The target is cofilin from Basidiomycota.

Target sequence: MGGREGDARTSSVHSPARPPRVIAHHSEPCRNPSFHIHLYTSFPTSVFLVSEMSSGVAVSQECLAQFQELKLGKKIKYIIYTLNAQNTEIVVAKTSTSSSYDDFLAELPPAECRYAIYDFEYEKGDEGKRNKICFFTWSPDDAKIKQKMVFASSKDALRKALVGISSEIQGTDFSEVSHETVLEKVSRSTF

Starting minibinder sequence: NQEERKEENKIMEEIIMIIGMEKLETIRILRERGILSEETAERLKQAVLNELDEIDERMRRRQ

Structure prediction before any mutation:
């Protein structure tokens, strides 16, 4: 019992961690104009510097390793990420070599959250094929509130670890992640 | 009506998520400052998460 990591009482260390923030509202503005984002902006977020939101969730080394394999090996076409059961670590749920976008969409559960990487191939006019590495945040309306919250607050930890992402796509239903929708987004940024 | 109830539920979900995120951030800061032990911080995080599950169950039964 006396073996507590008890140097927590050495609180004389001047280490002002960022005060509590409602940063998630900052990164996920409502797509629905009928509710007021102003409700939570009345908190004194302007008094403290807005910085990255952190849930304390770790990113497993496999997440990085498989992403590097996708970027460099060019065999893996997509990676599905999730949280472990304890919500302490982002882990790889699946990788695939399938170039079928429909196979990728089938990996997105209608009532659970996921992150994903898809190496998106498209035609750029007559210049031939191009590839863009797309990062997906899948947060369907039917997912449980707890899961949506934990995924929203953990996104930046994963996003920062995955260097080389070209486009980010956020989806709450399949129309927002359809091939047409993603094609339009990646084409606009390369035009 | 049905569409109006769905919109109210979305607003309530957003408010609940914002409050939950604020609670988790507070716990993280208190742990980082050494005010909470790792064990206590984990128990408090689980309590916040469990509350969200209970709220979610209540909201789904009201549909």
């Amino acid at each position: 019992m006396g073996g507590r990591e008890g140097d927590a009482r050495t609180s004389s260390v001047h280490s002002p961690a960022r005060p509590p923030r409602v940063i998630a509202h900052h990164s996920e503005p409502c797509r629905n104009p009928s509710f007021h984002i102003h409700l939570y902006t009345s908190f004194p977020t302007s008094v403290f510097l807005v910085s990255e939101m952190s849930s304390g969730v770790a990113v497993s080394q496999e997440c990085l390793a498989q992403f590097q394999e996708l970027k460099l090996g060019k065999k893996i076409k997509y990676i599905i990420y999730t949280l472990n059961a304890q919500n302490t670590e982002i882990v790889v749920a699946k990788t695939s070599t399938s170039s079928s976008y429909d196979d990728f969409l089938a990996e997105l559960p209608p009532a659970e959250c996921r992150y994903a990487i898809y190496d998106f191939e498209y035609e750029k006019g007559d210049e031939g094929k191009r590839n863009k590495i797309c990062f997906f945040t899948w947060s369907p309306d039917d997912a449980k509130i707890k899961q949506k919250m934990v995924f929203a607050s953990s996104k930046d930890a994963l996003r920062k670890a995955l260097v080389g992402i070209s486009s980010e796509i956020q989806g709450t239903d399949f129309s927002e992640v359809s091939h047409e929708t993603v094609l339009e987004k990646v084409s606009r940024s390369t035009f | 009506n049905q569409e109006e109830r769905k919109e109210e539920n979305k607003i309530m979900e957003e408010i609940i998520m914002i409050i939950g995120m604020e609670k988790l951030e507070t716990i993280r800061i208190l742990r980082e400052r050494g005010i909470l032990s790792e064990e206590t911080a984990e128990r408090l995080k689980q309590a916040v998460l469990n509350e969200l599950d209970e709220i979610d169950e209540r909201m789904r039964r009201r549909q």

All structures and binding outcomes here are computational predictions, and none has been measured.

The first variant carries L49D, in the binder's second helix, and by the model is less likely to bind than the starting design. L49 rests against target K146. The aspartate keeps that contact and adds a salt bridge, but the pose shifts: binder D53 loses its own bridge to K146, and binder L24 leaves target M149. The new carboxylate may simply compete for a lysine that already has a partner, and a fresh contact between binder M21 and target S153 does not make up the loss. The starting design remains the incumbent, the best so far.

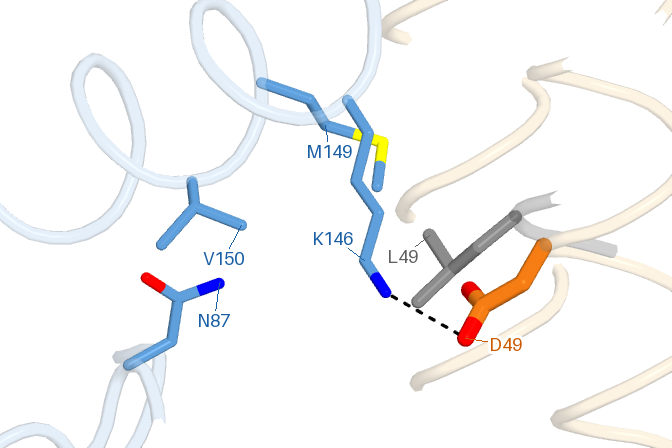
L49D is shown with target N87, K146, M149 and V150, the old side chain in gray, the new one in orange and target residues in blue. Dashes in these pictures mark polar contacts in a single prediction; the description keeps to bonds found in a majority of the models.

D56E, also in the second helix, is computed to be about neutral. Both acids lie against target K144 and I145 and hydrogen-bond to the I145 backbone. The binder adopts a different pose, yet these contacts survive, suggesting that the site tolerates an extra methylene as long as the carboxylate can reach the backbone. The incumbent keeps D56.

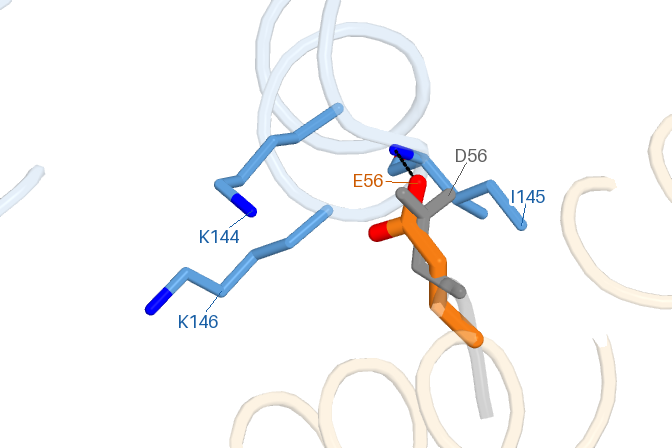
D56E is shown beside target K144, I145 and K146.

With D53S in the second helix, the model finds the binder far less likely to bind. D53 sits against target K146 and forms a salt bridge with it, which a short, uncharged serine cannot do. Losing that charge pair is a plausible cause, but the variant cannot be placed reliably on the target, so its contacts are unknown. D53 stays.

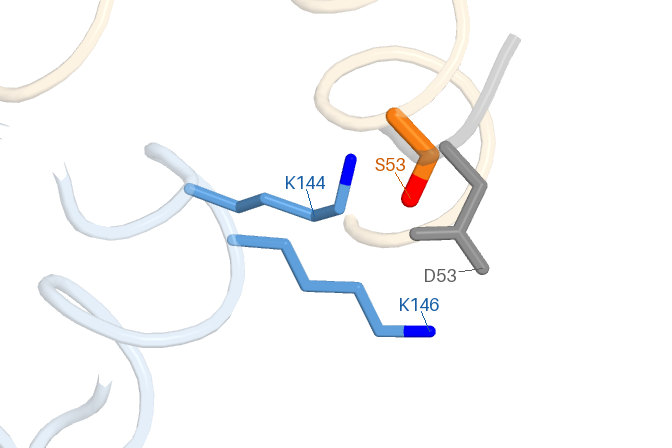
D53S is shown with target K144 and K146.

In the first helix, M17Q leaves the predicted chance of binding essentially unchanged. Glutamine touches the same target residues as methionine, I145, K148 and M149, despite a shift in pose. A neutral side chain of similar length seems able to cover this patch even with a polar tip. The replacement is not carried forward.

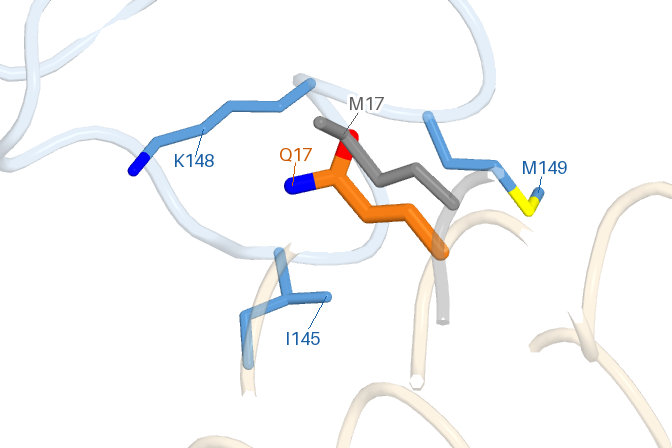
M17Q appears alongside target I145, K148 and M149.

R28F, further along the first helix, is computed to be favorable. The arginine only grazes target S54, whereas the phenylalanine settles against it as the pose adjusts. A flat, uncharged ring may cover this target loop better than a flexible arginine, which is costly to remove from water. This variant becomes the incumbent.

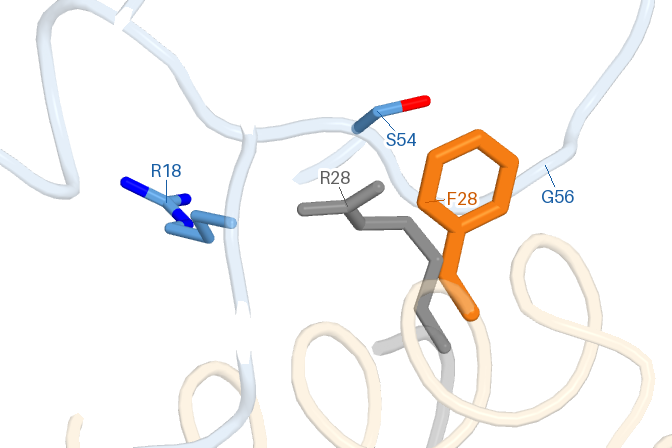
R28F is shown with target R18, S54 and G56.

The E22N variant, altered in the first helix, is less likely to bind than the new incumbent, by the model. Binder E22 just brushes target L49, and the asparagine has no lasting contact with the target. The replacement removes a negative charge and the pose moves, but so marginal a contact does not explain the decline. E22 is retained.

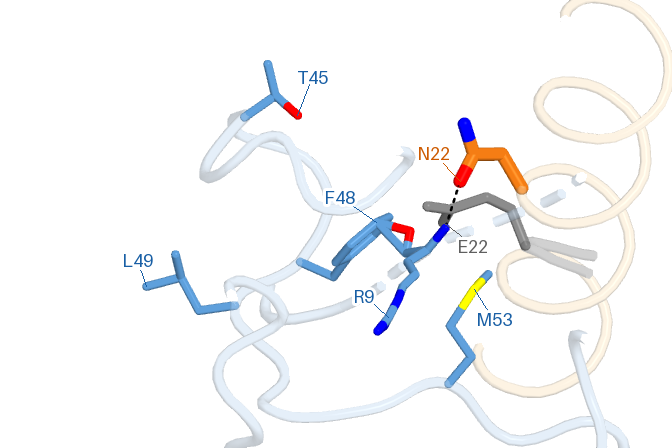
E22N is shown with target R9, T45, F48, L49 and M53.

R33V, late in the first helix, is computed to be unfavorable. Neither side chain holds a contact with the target, but the pose shifts and binder E25 parts from target M53. The effect is presumably indirect, perhaps because β-branched valine is poorly suited to a helix. The incumbent stands.

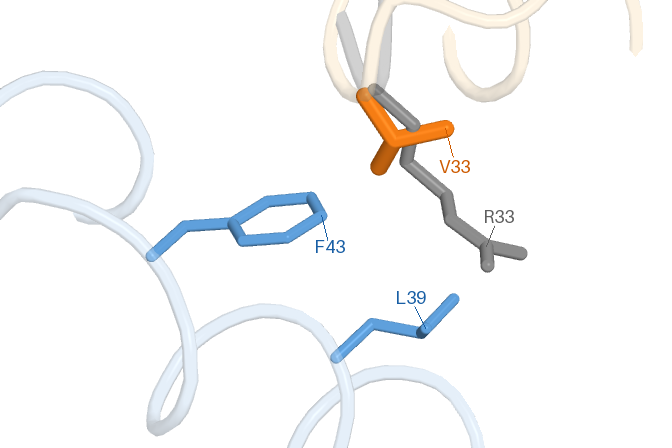
R33V is shown with target L39 and F43, the old binder superimposed on the new pose.

K45F, in the second helix, makes the binder far more likely to bind, by the model. The lysine donates a hydrogen bond to the backbone of target N87; the phenylalanine gives that up and lies against both N87 and target V57. In the shifted pose, binder M21 reaches target S153, binder Q46 hydrogen-bonds to the backbone of target Q86, and binder L49 meets target V150, while binder D56 loses touch with target K144. The ring probably supplies a nonpolar partner for V57 and helps seat both helices more closely. The incumbent now carries R28F/K45F.

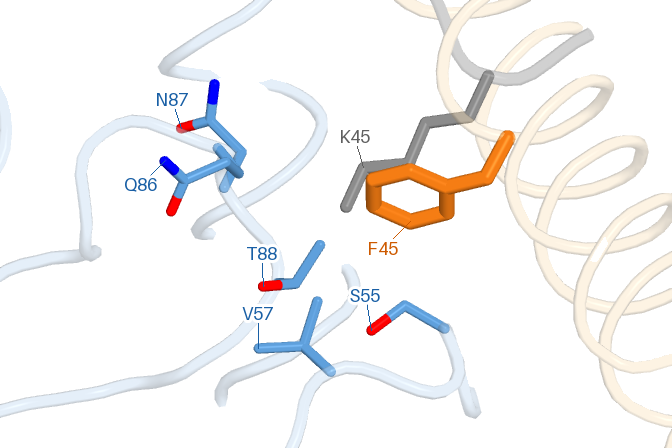
K45F is shown among target S55, V57, Q86, N87 and T88.

Against this incumbent, M21K in the first helix is computed to be unfavorable. M21 spreads across target M53, M149, A152 and S153, and of these the lysine keeps only S153. The pose moves, and binder L52 also loses target I145. Although lysine is long and flexible like methionine, its charged tip likely suits this largely nonpolar patch poorly. M21 stays.

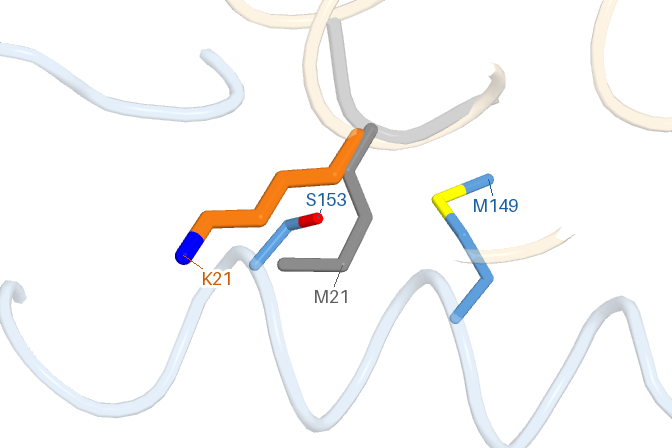
M21K is shown with target M149 and S153, the old binder overlaid on the new pose.

E14Y, also in the first helix, makes little difference to predicted binding. The glutamate has no consistent partner on the target, while the tyrosine leans on target R4 in a shifted pose. That contact lies outside the main binding patch and apparently adds little, so the replacement is not kept.

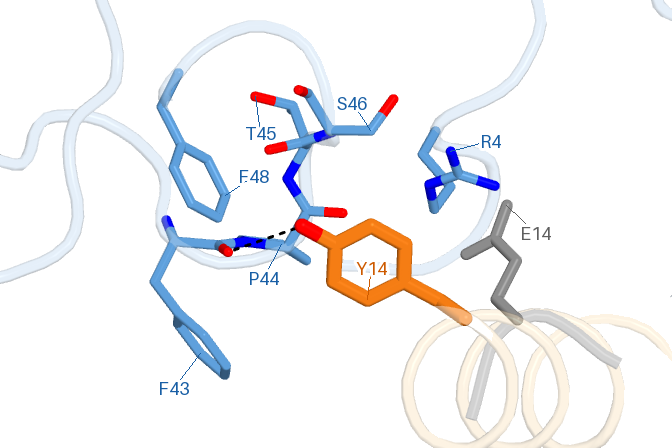
E14Y appears with target R4, F43, P44, T45, S46 and F48.

By the model, the second-helix variant L52Y is about as likely to bind as the incumbent. Tyrosine covers target I145, K146 and M149, just as leucine does. As the pose shifts, binder D56 regains target K144 and adds a hydrogen bond to the backbone of target K146, but binder L49 loses target V150. There seems to be room for a ring, with gains and losses roughly cancelling. L52 is retained.

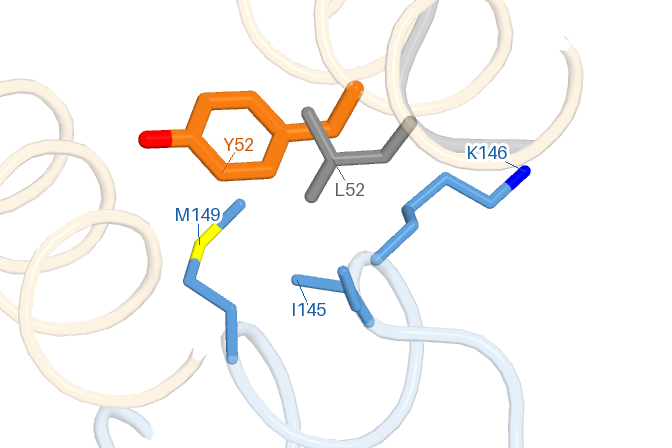
L52Y is shown beside target I145, K146 and M149.

L49Q, in the second helix, is computed to be strongly unfavorable. In the incumbent, binder L49 nestles among target N87, K146 and V150. Glutamine still touches K146 and V150 and hydrogen-bonds to N87, and binder V48 picks up target M149, but binder F45 comes away from target V57 in the shifted pose. Both polar replacements at this position, aspartate and glutamine, gain a polar interaction and still fare worse. This suggests that a nonpolar side chain here helps hold the neighboring contacts in place. The incumbent keeps its leucine.

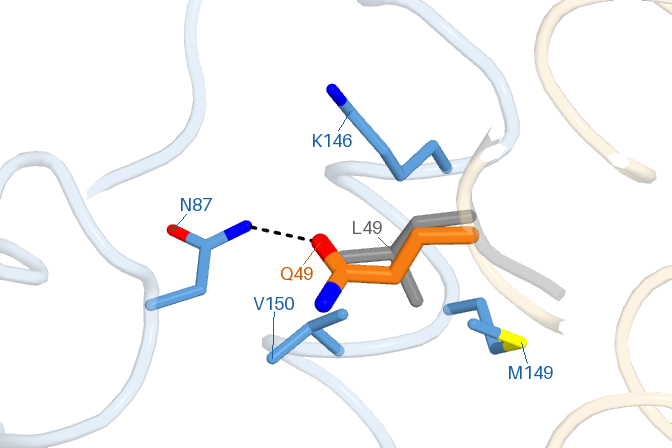
L49Q is shown among target N87, K146, M149 and V150.

R33L, in the first helix, comes out neutral in the model. The pose shifts, but neither arginine nor leucine engages the target in a sustained way, so the positive charge looks dispensable. Leucine favors helices more than valine does, which could explain the contrast with R33V, although the two variants are built on different incumbents. R33 remains.

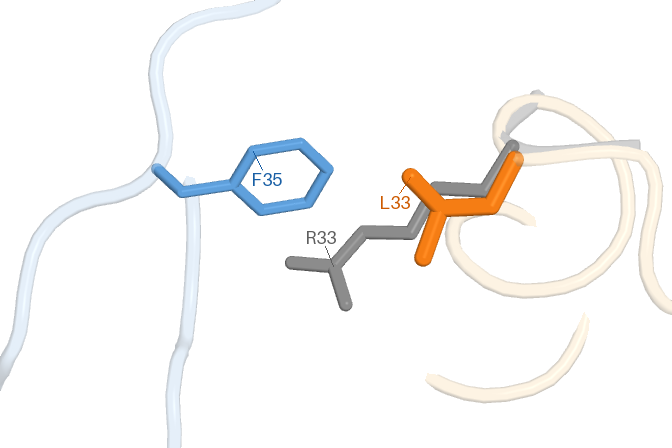
R33L is shown with target F35, the old binder superimposed on the new pose.

Shortening a first-helix acid with E13D leaves the binder less likely to bind, by the model. E13 touches target I145 and forms a salt bridge with target K148. Aspartate keeps the I145 contact but loses the bridge. Since the charge is the same, the likely problem is reach. E13 stays.

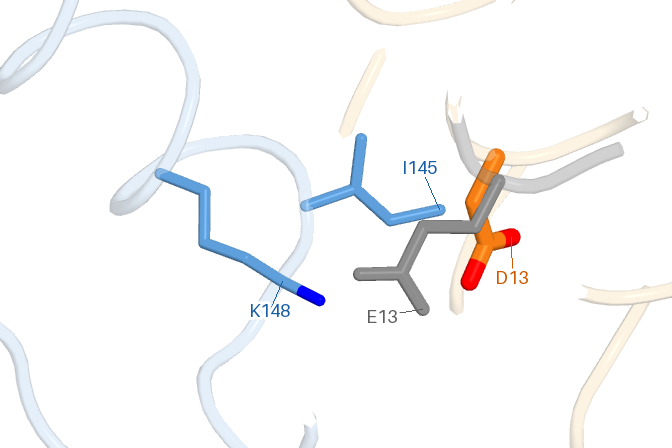
E13D is shown beside target I145 and K148.

For K10R, early in the first helix, the computed outcome is about level with the incumbent. K10 forms a salt bridge with target D141, whereas the arginine finds no stable partner in the shifted pose. This bridge appears to contribute little, perhaps because it is exposed to water at the edge of the interface. The replacement is not adopted.

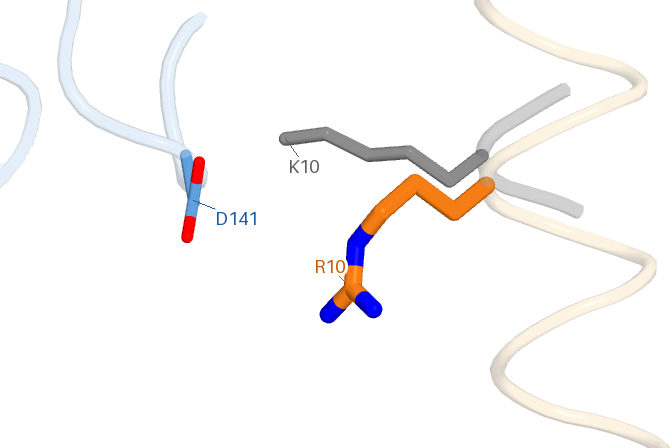
K10R is shown with target D141.

M17E, in the first helix, yields a variant that the model finds much less likely to bind. In the incumbent, M17 lies against target K148 and M149. Glutamate contacts target I145 and M149 and forms a salt bridge with K148, but the binder takes up a different pose. The similarly sized glutamine is tolerated in the starting design, so charge is the likelier culprit: placing a carboxylate against these nonpolar side chains may cost more than the bridge returns. M17 is retained.

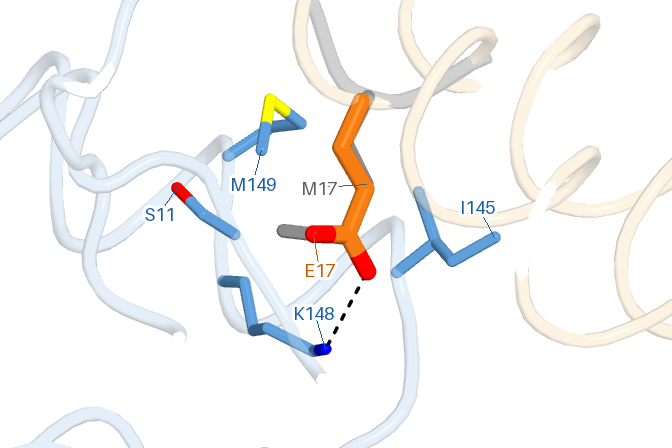
M17E is shown with target S11, I145, K148 and M149, the old binder overlaid on the new pose.

D56V, in the second helix, is computed to be highly unfavorable. Valine still touches target I145, but its side chain cannot make the aspartate's hydrogen bond to that residue's backbone. The pose shifts, binder E13 loses its salt bridge with target K148, and binder R60 loses its hydrogen bond to the backbone of target D142. Together with the neutral D56E, which preserves the bond to I145, this suggests that a carboxylate here anchors this end of the interface. The incumbent is unchanged.

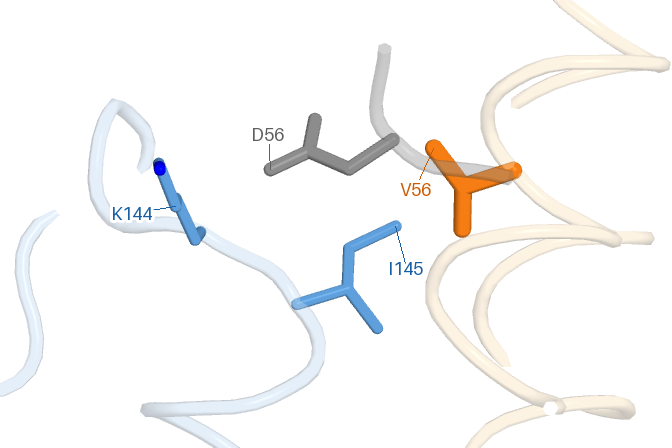
D56V is shown beside target K144 and I145.

The best design overall is R28F/K45F. By the model, it is far more likely to bind than the starting design, and its interface is predicted with confidence.

Final sequence: NQEERKEENKIMEEIIMIIGMEKLETIFILRERGILSEETAERLFQAVLNELDEIDERMRRRQ

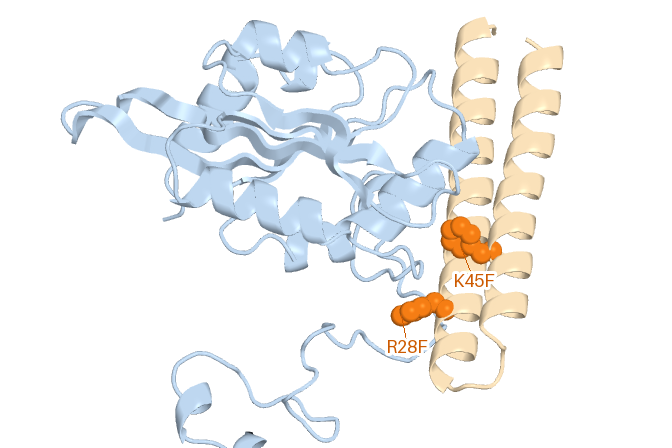
The whole complex is shown with the target in pale blue, the binder in pale orange and the side chains introduced by R28F/K45F as orange spheres.

For this cofilin, the predictions favor a binder that covers the target helix from I145 to S153 with mostly nonpolar side chains and extends aromatic rings onto the neighboring loops. Binder F45, against target V57 and N87, brings the larger gain, and binder F28, against target S54, S55 and G56, also helps. Binder M21, L24, L49 and L52 surround target M149 and V150. Positions 21 and 49 do best with their nonpolar residues, position 52 accepts leucine or tyrosine, and position 17 accepts an uncharged methionine or glutamine.

Around that center, the predictions favor well-placed acids on the binder: glutamate at 13, long enough to reach target K148, aspartate at 53 for target K146, and either acid at 56 for the backbone of target I145. Binder positions 10 and 14 are indifferent to the replacements tried. The changes to avoid in the binder are a negative charge at 17, a positive charge at 21, a polar residue at 49, a shorter acid at 13, loss of the carboxylate at 53 or 56, and valine at 33. A new salt bridge or hydrogen bond at 17 or 49 is not predicted to repay the nonpolar side chain it replaces.